A phenylalanine in a loop, close behind a helical glutamate and arginine, gave this largely polar site a hydrophobic foothold. The target was a type II secretion system protein GspG C-terminal domain-containing protein from Acidobacteriota, possibly one domain of it, and the binder was a 66-residue helical minibinder.

Target sequence: MKATGTAGARAELESIAMALESFRRERGFYIEAKTEAALIDNLNPRYLSRVVRIDPWHRPYEYEGTLTSFVLRSDGPDEKPNTADDVTISR

Starting binder: SPSERAREDLEILSRYLRRAIAAKDIKALRELREVLENMRRTKFADMKEDDRAELERLLRIVDEAL

Co-folded model of the target and the binder:
């Protein structure tokens, strides 16, 4: 179950990352924000039509971005940041 | 519309500039300059005159702060 949940979390984070790249190609910058809510407000509906806010372990996906970089993360099954079971995409 | 989106983006970038200056965040100012220069290179022709002026104003402020 954990492997299935991790794969699902990664797939969802990759979908969001793709939307961020589409935003950057069109607008020229990543979304500067420290919350998932602010991220989604900028992406939906133009860049991301399906919005999944909760990871497989029932926590919000996490986002922190600047104009030129971002980190997307799910804490994974242990629900602790910066552990081996984190799912992270950064650019 | 592209022109309304450019206006929105300049408002976003203006707020970012004010925060970067207040925080004395040189890295943020350099990031902002890169974004604004790219916007001038790639979007200037499609902008309304007022938005072009705002873009140039933001670039002047960034350059002065750096």
């Amino acid at each position: 179950m954990k492997a299935t949940g991790t794969a699902g979390a990664r797939a969802e984070l990759e979908s969001i990352a793709m939307a961020l790249e589409s935003f950057r190609r069109e607008r020229g910058f990543y979304i500067e924000a420290k919350t998932e809510a602010a991220l989604i407000d900028n992406l939906n509906p133009r860049y991301l039509s399906r919005v999944v806010r909760i990871d497989p372990w029932h926590r919000p996906y996490e986002y922190e971005g600047t104009l030129t970089s971002f980190v997307l993360r799910s804490d994974g099954p242990d629900e602790k940041p910066n552990t081996a079971d984190d799912v992270t995409i950064s650019r | 519309s592209p022109s309304e989106r450019a206006r929105e983006d300049l408002e976003i970038l203006s707020r970012y500039l004010r925060r970067a200056i207040a925080a004395k965040d040189i890295k943020a100012l350099r990031e902002l300059r890169e974004v604004l220069e790219n916007m001038r290179r790639t979007k200037f022709a499609d902008m309304k005159e007022d938005d072009r002026a705002e873009l140039e104003r933001l670039l002047r402020i960034v350059d002065e702060a750096l």

Every structure here, and every gain, loss or tie, was computed rather than measured.

On the binder's first helix, Arg5, Asp9 and Arg19 formed salt bridges with the target's Glu26, Arg27 and Glu32, respectively. Binder Leu13 lay against target Phe29 and Leu67, and binder Tyr16 against target Glu32 and Leu67. The binder's second helix brought Glu31, Leu32, Val35 and Lys43 to the interface. This design was the first template, meaning the best design so far, from which each variant was made.

Editing glutamate 31 to valine lowered predicted affinity. From the second helix, the glutamate had hydrogen-bonded to the target's Thr66 and Thr68. Valine rested against target Leu67 and Thr68 but had no polar group to offer, and binder Leu32 and Val35 lost touch with Leu67. Hydrophobic contact seemed a poor exchange for hydrogen bonding here.

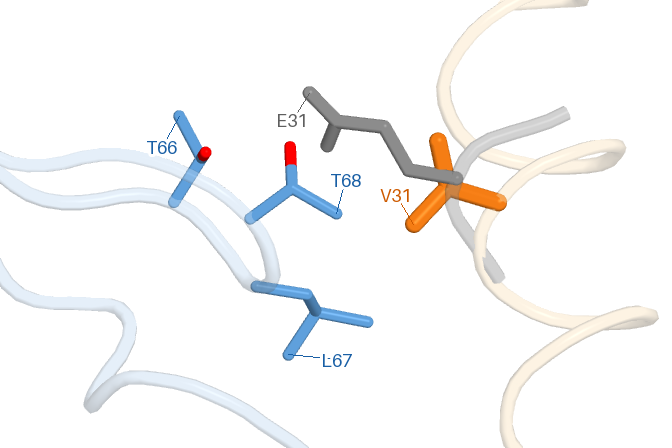
Glutamate 31 to valine beside target Thr66, Leu67 and Thr68, with the old side chain gray, the new one orange and target residues blue. The close-ups each come from a single predicted structure, whose polar contacts are dashed; the text follows the consensus of the predictions, so the two can differ.

A variant combining aspartate 9 to proline, tyrosine 16 to phenylalanine and arginine 19 to lysine was predicted to bind more weakly. It could not be placed reliably on the target. Proline cannot form aspartate's salt bridge to target Arg27 and tends to disrupt helices, making it a plausible, though unisolated, cause.

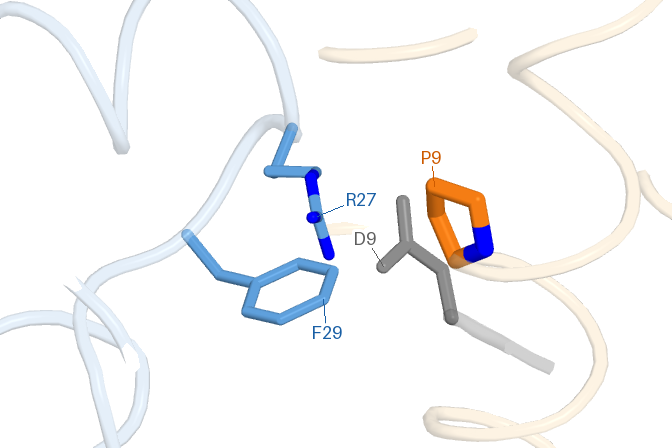
Aspartate 9 to proline, with target Arg27 and Phe29.

With arginine 5 to glutamine, leucine 13 to aspartate and lysine 43 to leucine, predicted affinity was far lower. No dependable arrangement of the complex emerged. A carboxylate at position 13 would have faced the target's hydrophobic Phe29 and Leu67, and leucine could not replace lysine's hydrogen bond to the target's Glu26 backbone. Any of the edits could have contributed.

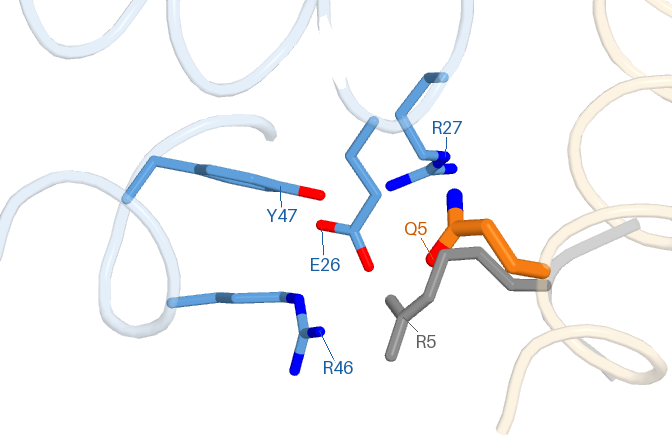
Arginine 5 to glutamine, laid onto the template's pose near target Glu26, Arg27, Arg46 and Tyr47.

Glutamate 31 to tyrosine gave lower predicted affinity. The larger side chain hydrogen-bonded to target Arg24 and the Gly28 backbone instead of the threonines. Binder Tyr16 gained contacts, but binder Leu13 left target Leu67, and binder Val35 left both Phe29 and Leu67. Accommodating the ring appeared to cost hydrophobic packing elsewhere.

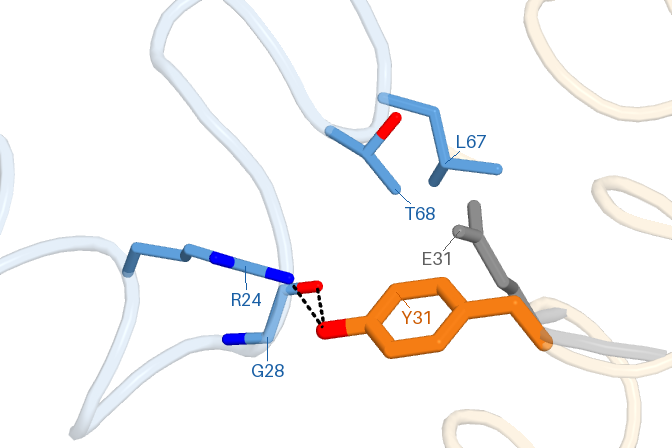
Glutamate 31 to tyrosine, with the old binder laid onto the new pose by target Arg24, Gly28, Leu67 and Thr68.

When the edit was glutamate 31 to alanine, the variant was predicted to bind more weakly. Alanine only grazed target Thr68, and binder Val35 lost contact with target Leu67. Small, branched and aromatic replacements had all given up the hydrogen bonds to the threonines, suggesting that those bonds mattered more than size.

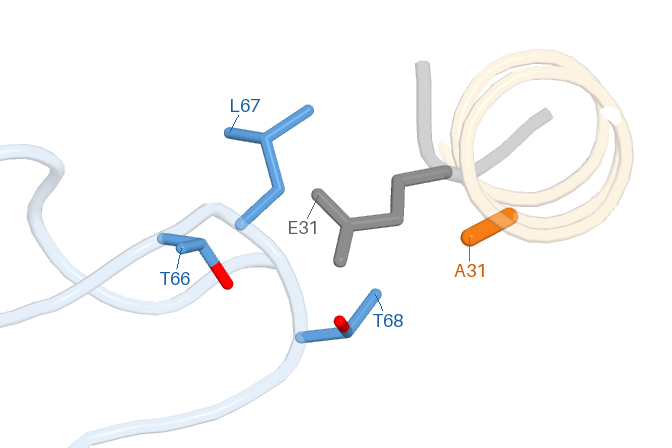
Glutamate 31 to alanine, next to target Thr66, Leu67 and Thr68.

Changing tyrosine 16 to serine raised predicted affinity, and this variant became the template. The ring on the first helix had leaned on target Glu32 and Leu67, whereas serine hydrogen-bonded to Glu32. A short hydroxyl side chain apparently suited that carboxylate better than aromatic bulk, even though binder Val35 no longer touched Leu67.

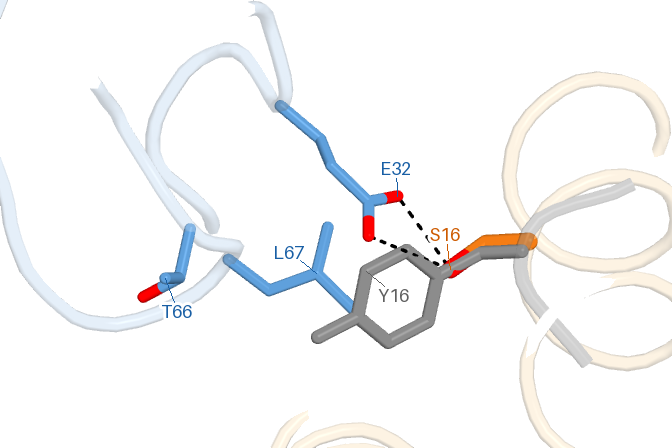
Tyrosine 16 to serine, with target Glu32, Thr66 and Leu67.

Arginine 5 to aspartate, aspartate 9 to valine and valine 35 to methionine together lowered predicted affinity sharply. The binder's position became uncertain. The edits removed the salt-bridge partners of target Glu26 and Arg27, put an acid where it could repel Glu26, and lengthened a side chain facing target Phe29. Their effects could not be separated.

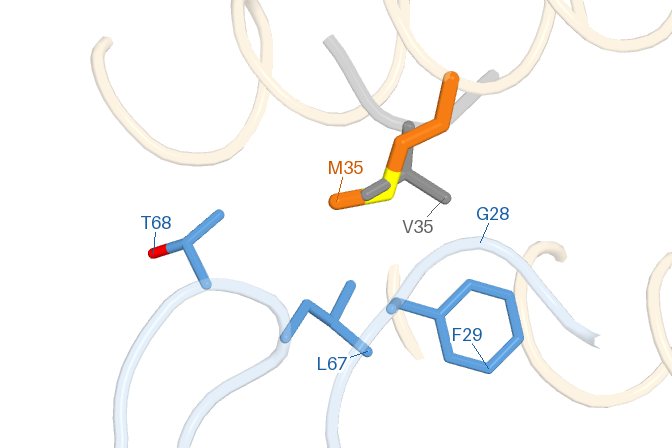
Valine 35 to methionine, near target Gly28, Phe29, Leu67 and Thr68.

Glutamate 49 to proline left predicted affinity essentially unchanged, and the edit was not kept. Neither residue made lasting contact with the target from this position in the third helix, which probably explained why even proline was tolerated.

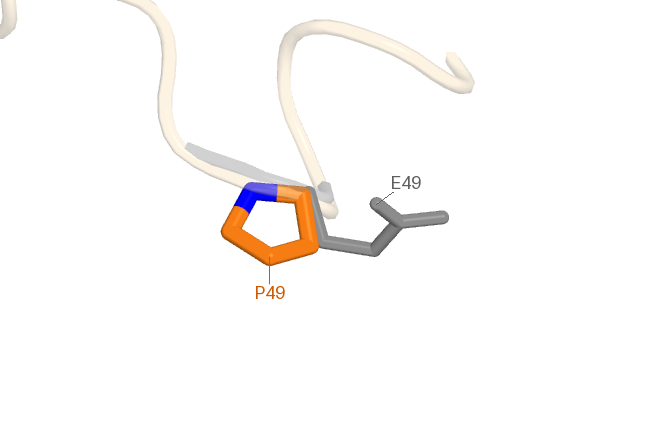
Glutamate 49 to proline, with no target residue near enough to draw.

The variant carrying arginine 19 to tyrosine was predicted to bind more weakly. Arginine had reached from the first helix to pair with target Glu32, while the neutral tyrosine found no consistent partner. The lost charge pairing was the simplest explanation.

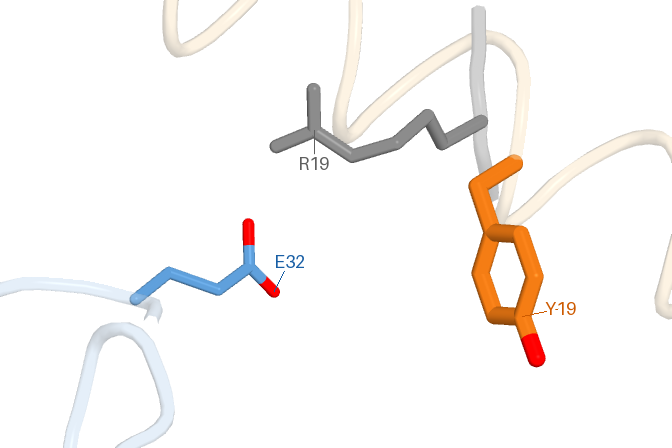
Arginine 19 to tyrosine, with target Glu32.

After the edit of leucine 32 to phenylalanine, predicted affinity was much lower. Leucine on the second helix had sat against target Leu67, and with phenylalanine no trustworthy binding geometry was found. Both are hydrophobic, so the rigid ring's size or shape was the likely problem, either at the interface or within the binder.

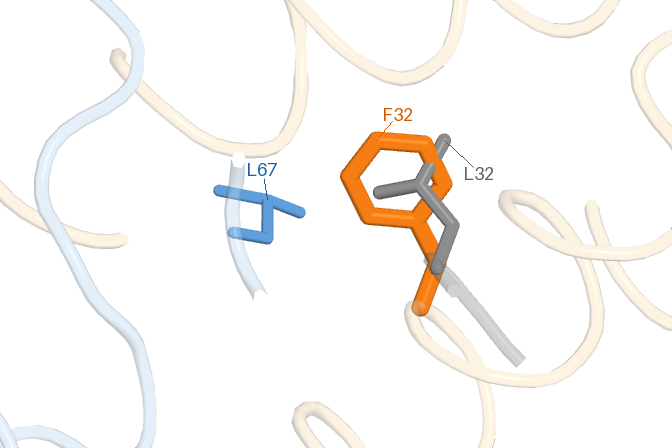
Leucine 32 to phenylalanine, beside target Leu67.

Serine 16 to histidine produced a variant predicted to bind far more weakly. Histidine kept a hydrogen bond to target Glu32 and added packing against Glu32 and Leu67, so the contacts did not explain the drop. Tyrosine had packed in the same place and also trailed serine, hinting that this position favored a small residue.

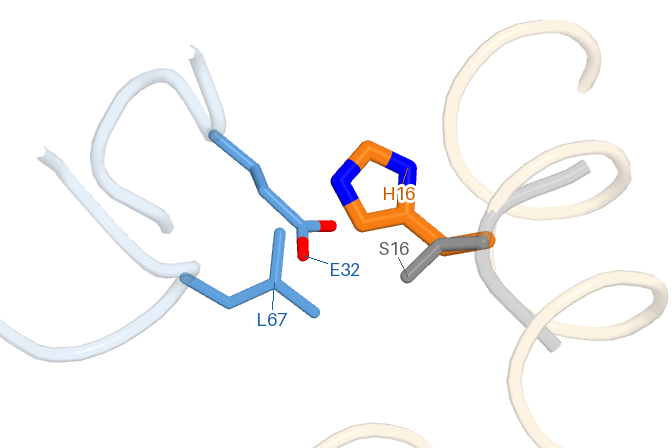
Serine 16 to histidine, with target Glu32 and Leu67.

Combining aspartate 9 to proline, isoleucine 12 to methionine and glutamate 31 to arginine made predicted affinity far lower. In the template, binder Asp9 and Ile12 both touched target Phe29, and binder Glu31 hydrogen-bonded to target Thr68. The variant's placement was too doubtful to read new contacts from. Proline within a helix was again a suspect, but not the only one.

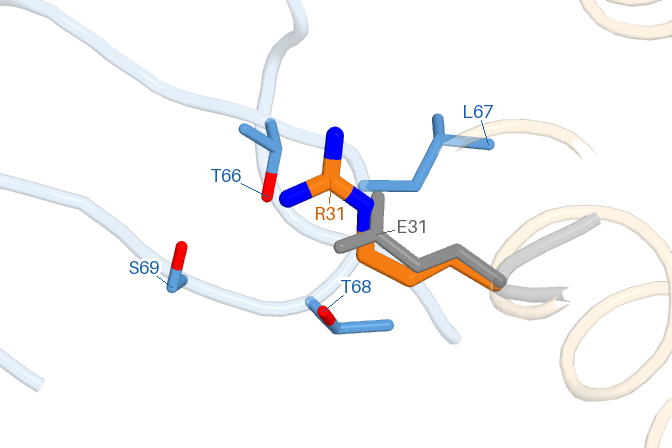
Glutamate 31 to arginine, laid onto the template's pose by target Thr66, Leu67, Thr68 and Ser69.

With arginine 5 to methionine, the binder was predicted to bind more tightly, and the edit joined Ser16 in the template. Arginine had paired with target Glu26 but also sat near the like charge of target Arg46. Neutral methionine packed along the target's Glu26, Arg27 and Arg46, and binder Glu8 gained a salt bridge to Arg27. Less repulsion and the new contacts probably outweighed the lost pairing.

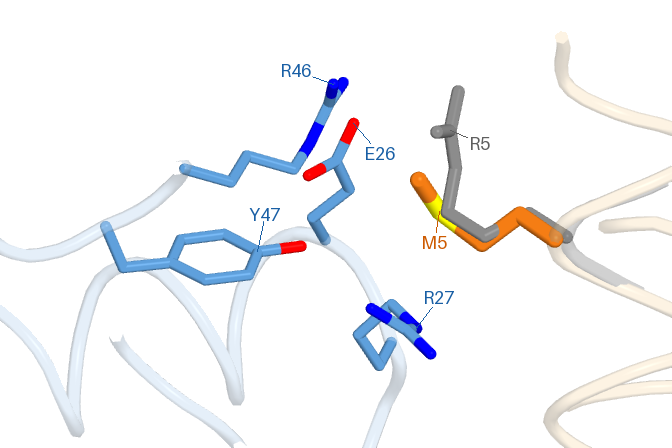
Arginine 5 to methionine, among target Glu26, Arg27, Arg46 and Tyr47.

Methionine 5 to glutamate lowered predicted affinity. Glutamate formed a salt bridge with target Arg46 but lay near the like charge of target Glu26, and it kept only the packing against Arg27. This mirrored arginine's difficulty: between oppositely charged neighbors, either charge seemed to meet some repulsion.

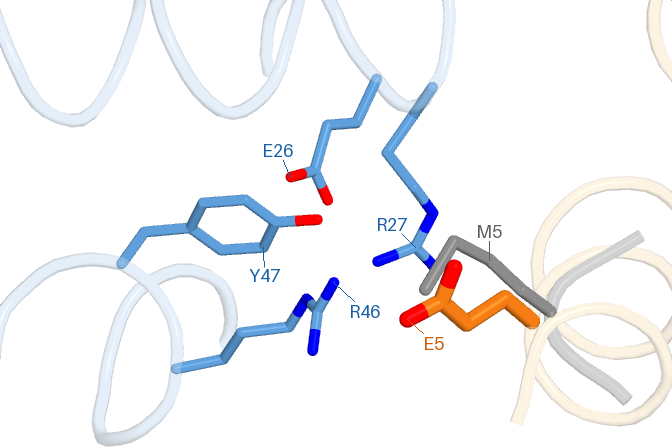
Methionine 5 to glutamate, among target Glu26, Arg27, Arg46 and Tyr47.

A variant with methionine 5 to tyrosine, leucine 13 to phenylalanine and glutamate 31 to asparagine had higher predicted affinity and became the template. Binder Tyr5 kept methionine's packing and added a hydrogen bond to target Arg46. Binder Phe13 set an aromatic ring against target Phe29 but gave up Leu67, while binder Asn31 preserved the hydrogen bond to target Thr68 without a charge. The gain came despite binder Glu4 nearing target Glu26, and could not be assigned to any one edit.

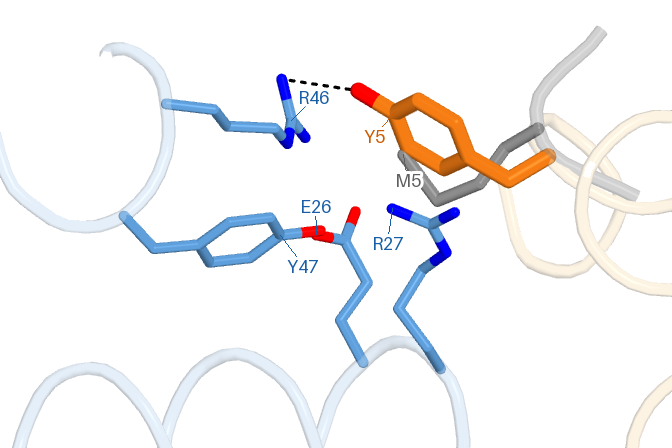
Methionine 5 to tyrosine, with target Glu26, Arg27, Arg46 and Tyr47.

Tyrosine 5 to asparagine, glutamate 8 to tryptophan and lysine 43 to aspartate, made together, gave much lower predicted affinity. The shorter Asn5 reached only target Arg27, and binder Trp8 merely brushed that arginine where glutamate had formed a salt bridge. Binder Asp43 could not donate lysine's hydrogen bond to the target's Glu26 backbone, and binder Asp9 lost its packing against Arg27. These losses around one patch probably added up.

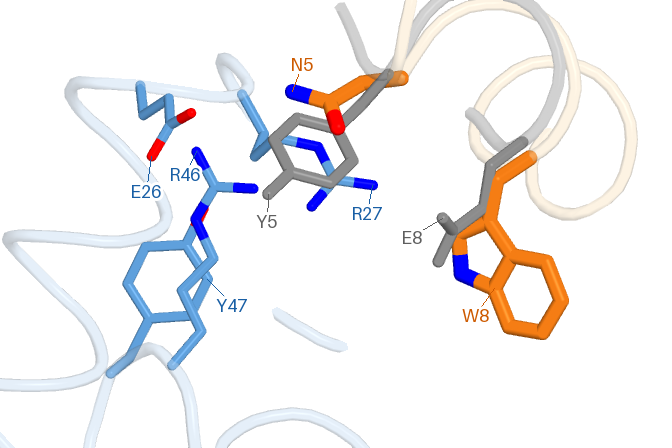
Tyrosine 5 to asparagine and glutamate 8 to tryptophan, near target Glu26, Arg27, Arg46 and Tyr47.

With aspartate 9 to glutamate, isoleucine 12 to threonine and glutamate 34 to aspartate, the variant was predicted to bind far more weakly. Although every charge was preserved, it settled into no reliable position. Binder Glu34 had scarcely reached target Thr68, so suspicion fell more on positions 9 and 12, which had both packed against target Phe29.

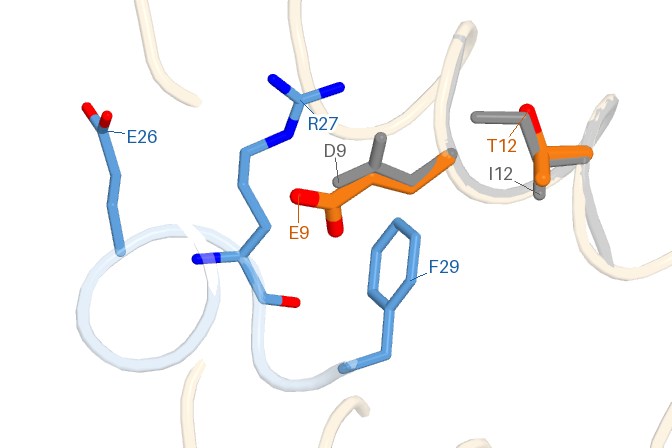
Aspartate 9 to glutamate and isoleucine 12 to threonine, laid onto the template's pose by target Glu26, Arg27 and Phe29.

Serine 3 to alanine, tyrosine 5 to methionine and asparagine 31 to glutamate jointly lowered predicted affinity. Binder position 3, in a loop, had no lasting target contact either way, and binder Glu31 engaged target Thr68 as asparagine had. The clearest difference was that binder Met5 lacked tyrosine's packing and hydrogen bond with target Arg46, which pointed to tyrosine's value without isolating it.

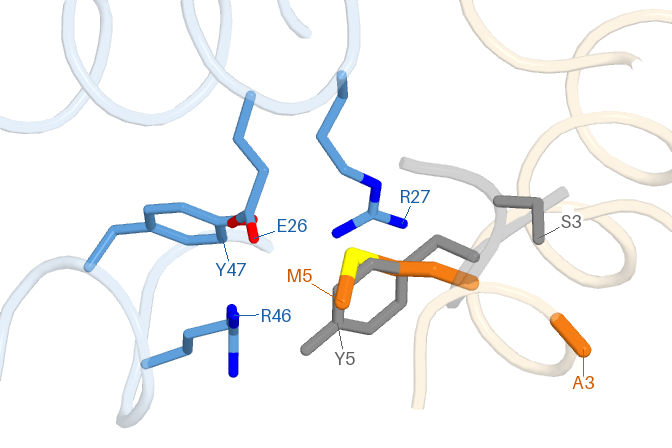
Tyrosine 5 to methionine and serine 3 to alanine, with target Glu26, Arg27, Arg46 and Tyr47.

On its own, aspartate 9 to glutamate made predicted affinity far lower. Glutamate retained the salt bridge to target Arg27 and the packing against Arg27 and Phe29. However, binder Ile12 lost contact with Phe29, and binder Lys43 lost its hydrogen bond to the target's Glu26 backbone. The extra methylene may have pushed the surfaces out of register, and could also have accounted for the earlier combination containing this edit.

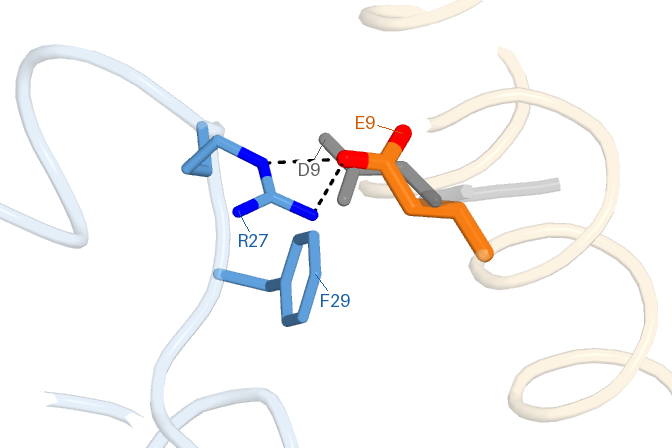
Aspartate 9 to glutamate, beside target Arg27 and Phe29.

The best design overall carried arginine 5 to tyrosine, leucine 13 to phenylalanine, tyrosine 16 to serine and glutamate 31 to asparagine. It was predicted to bind far more tightly than the starting binder, and its interface was modelled with confidence.

Final binder: SPSEYAREDLEIFSRSLRRAIAAKDIKALRNLREVLENMRRTKFADMKEDDRAELERLLRIVDEAL

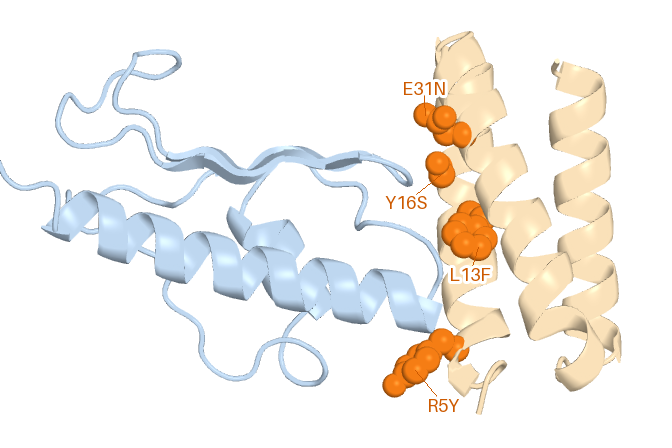
The whole final complex, with the target pale blue, the binder pale orange and side chains that differ from the start as orange spheres.

For this target, the predictions favored an uncharged, fairly large side chain at binder position 5, able to lie along target Glu26, Arg27 and Arg46. Methionine outperformed arginine and glutamate there, and the best design used tyrosine. They favored the short aspartate at position 9 for target Arg27, with binder Glu8 and Lys43 also holding that patch. Around target Phe29 and Leu67, the favored binder surface was hydrophobic: Ile12, Phe13 and Val35 against the former, and Leu32 against the latter. Target Glu32 was best met by a small hydrogen-bonding serine at position 16 and an arginine at 19, and target Thr68 by a hydrogen-bonding asparagine or glutamate at 31.

The predictions disfavored either charge at binder position 5, rings at 16 or 32, loss of the positive charge at 19, and residues at 31 that gave up the bond to Thr68. Proline at 9 and an acid at 13 also looked unfavorable, though both were seen only in combinations. Even lengthening Asp9 to glutamate carried a large predicted cost, suggesting that a side chain there needed the matching reach as well as the matching charge.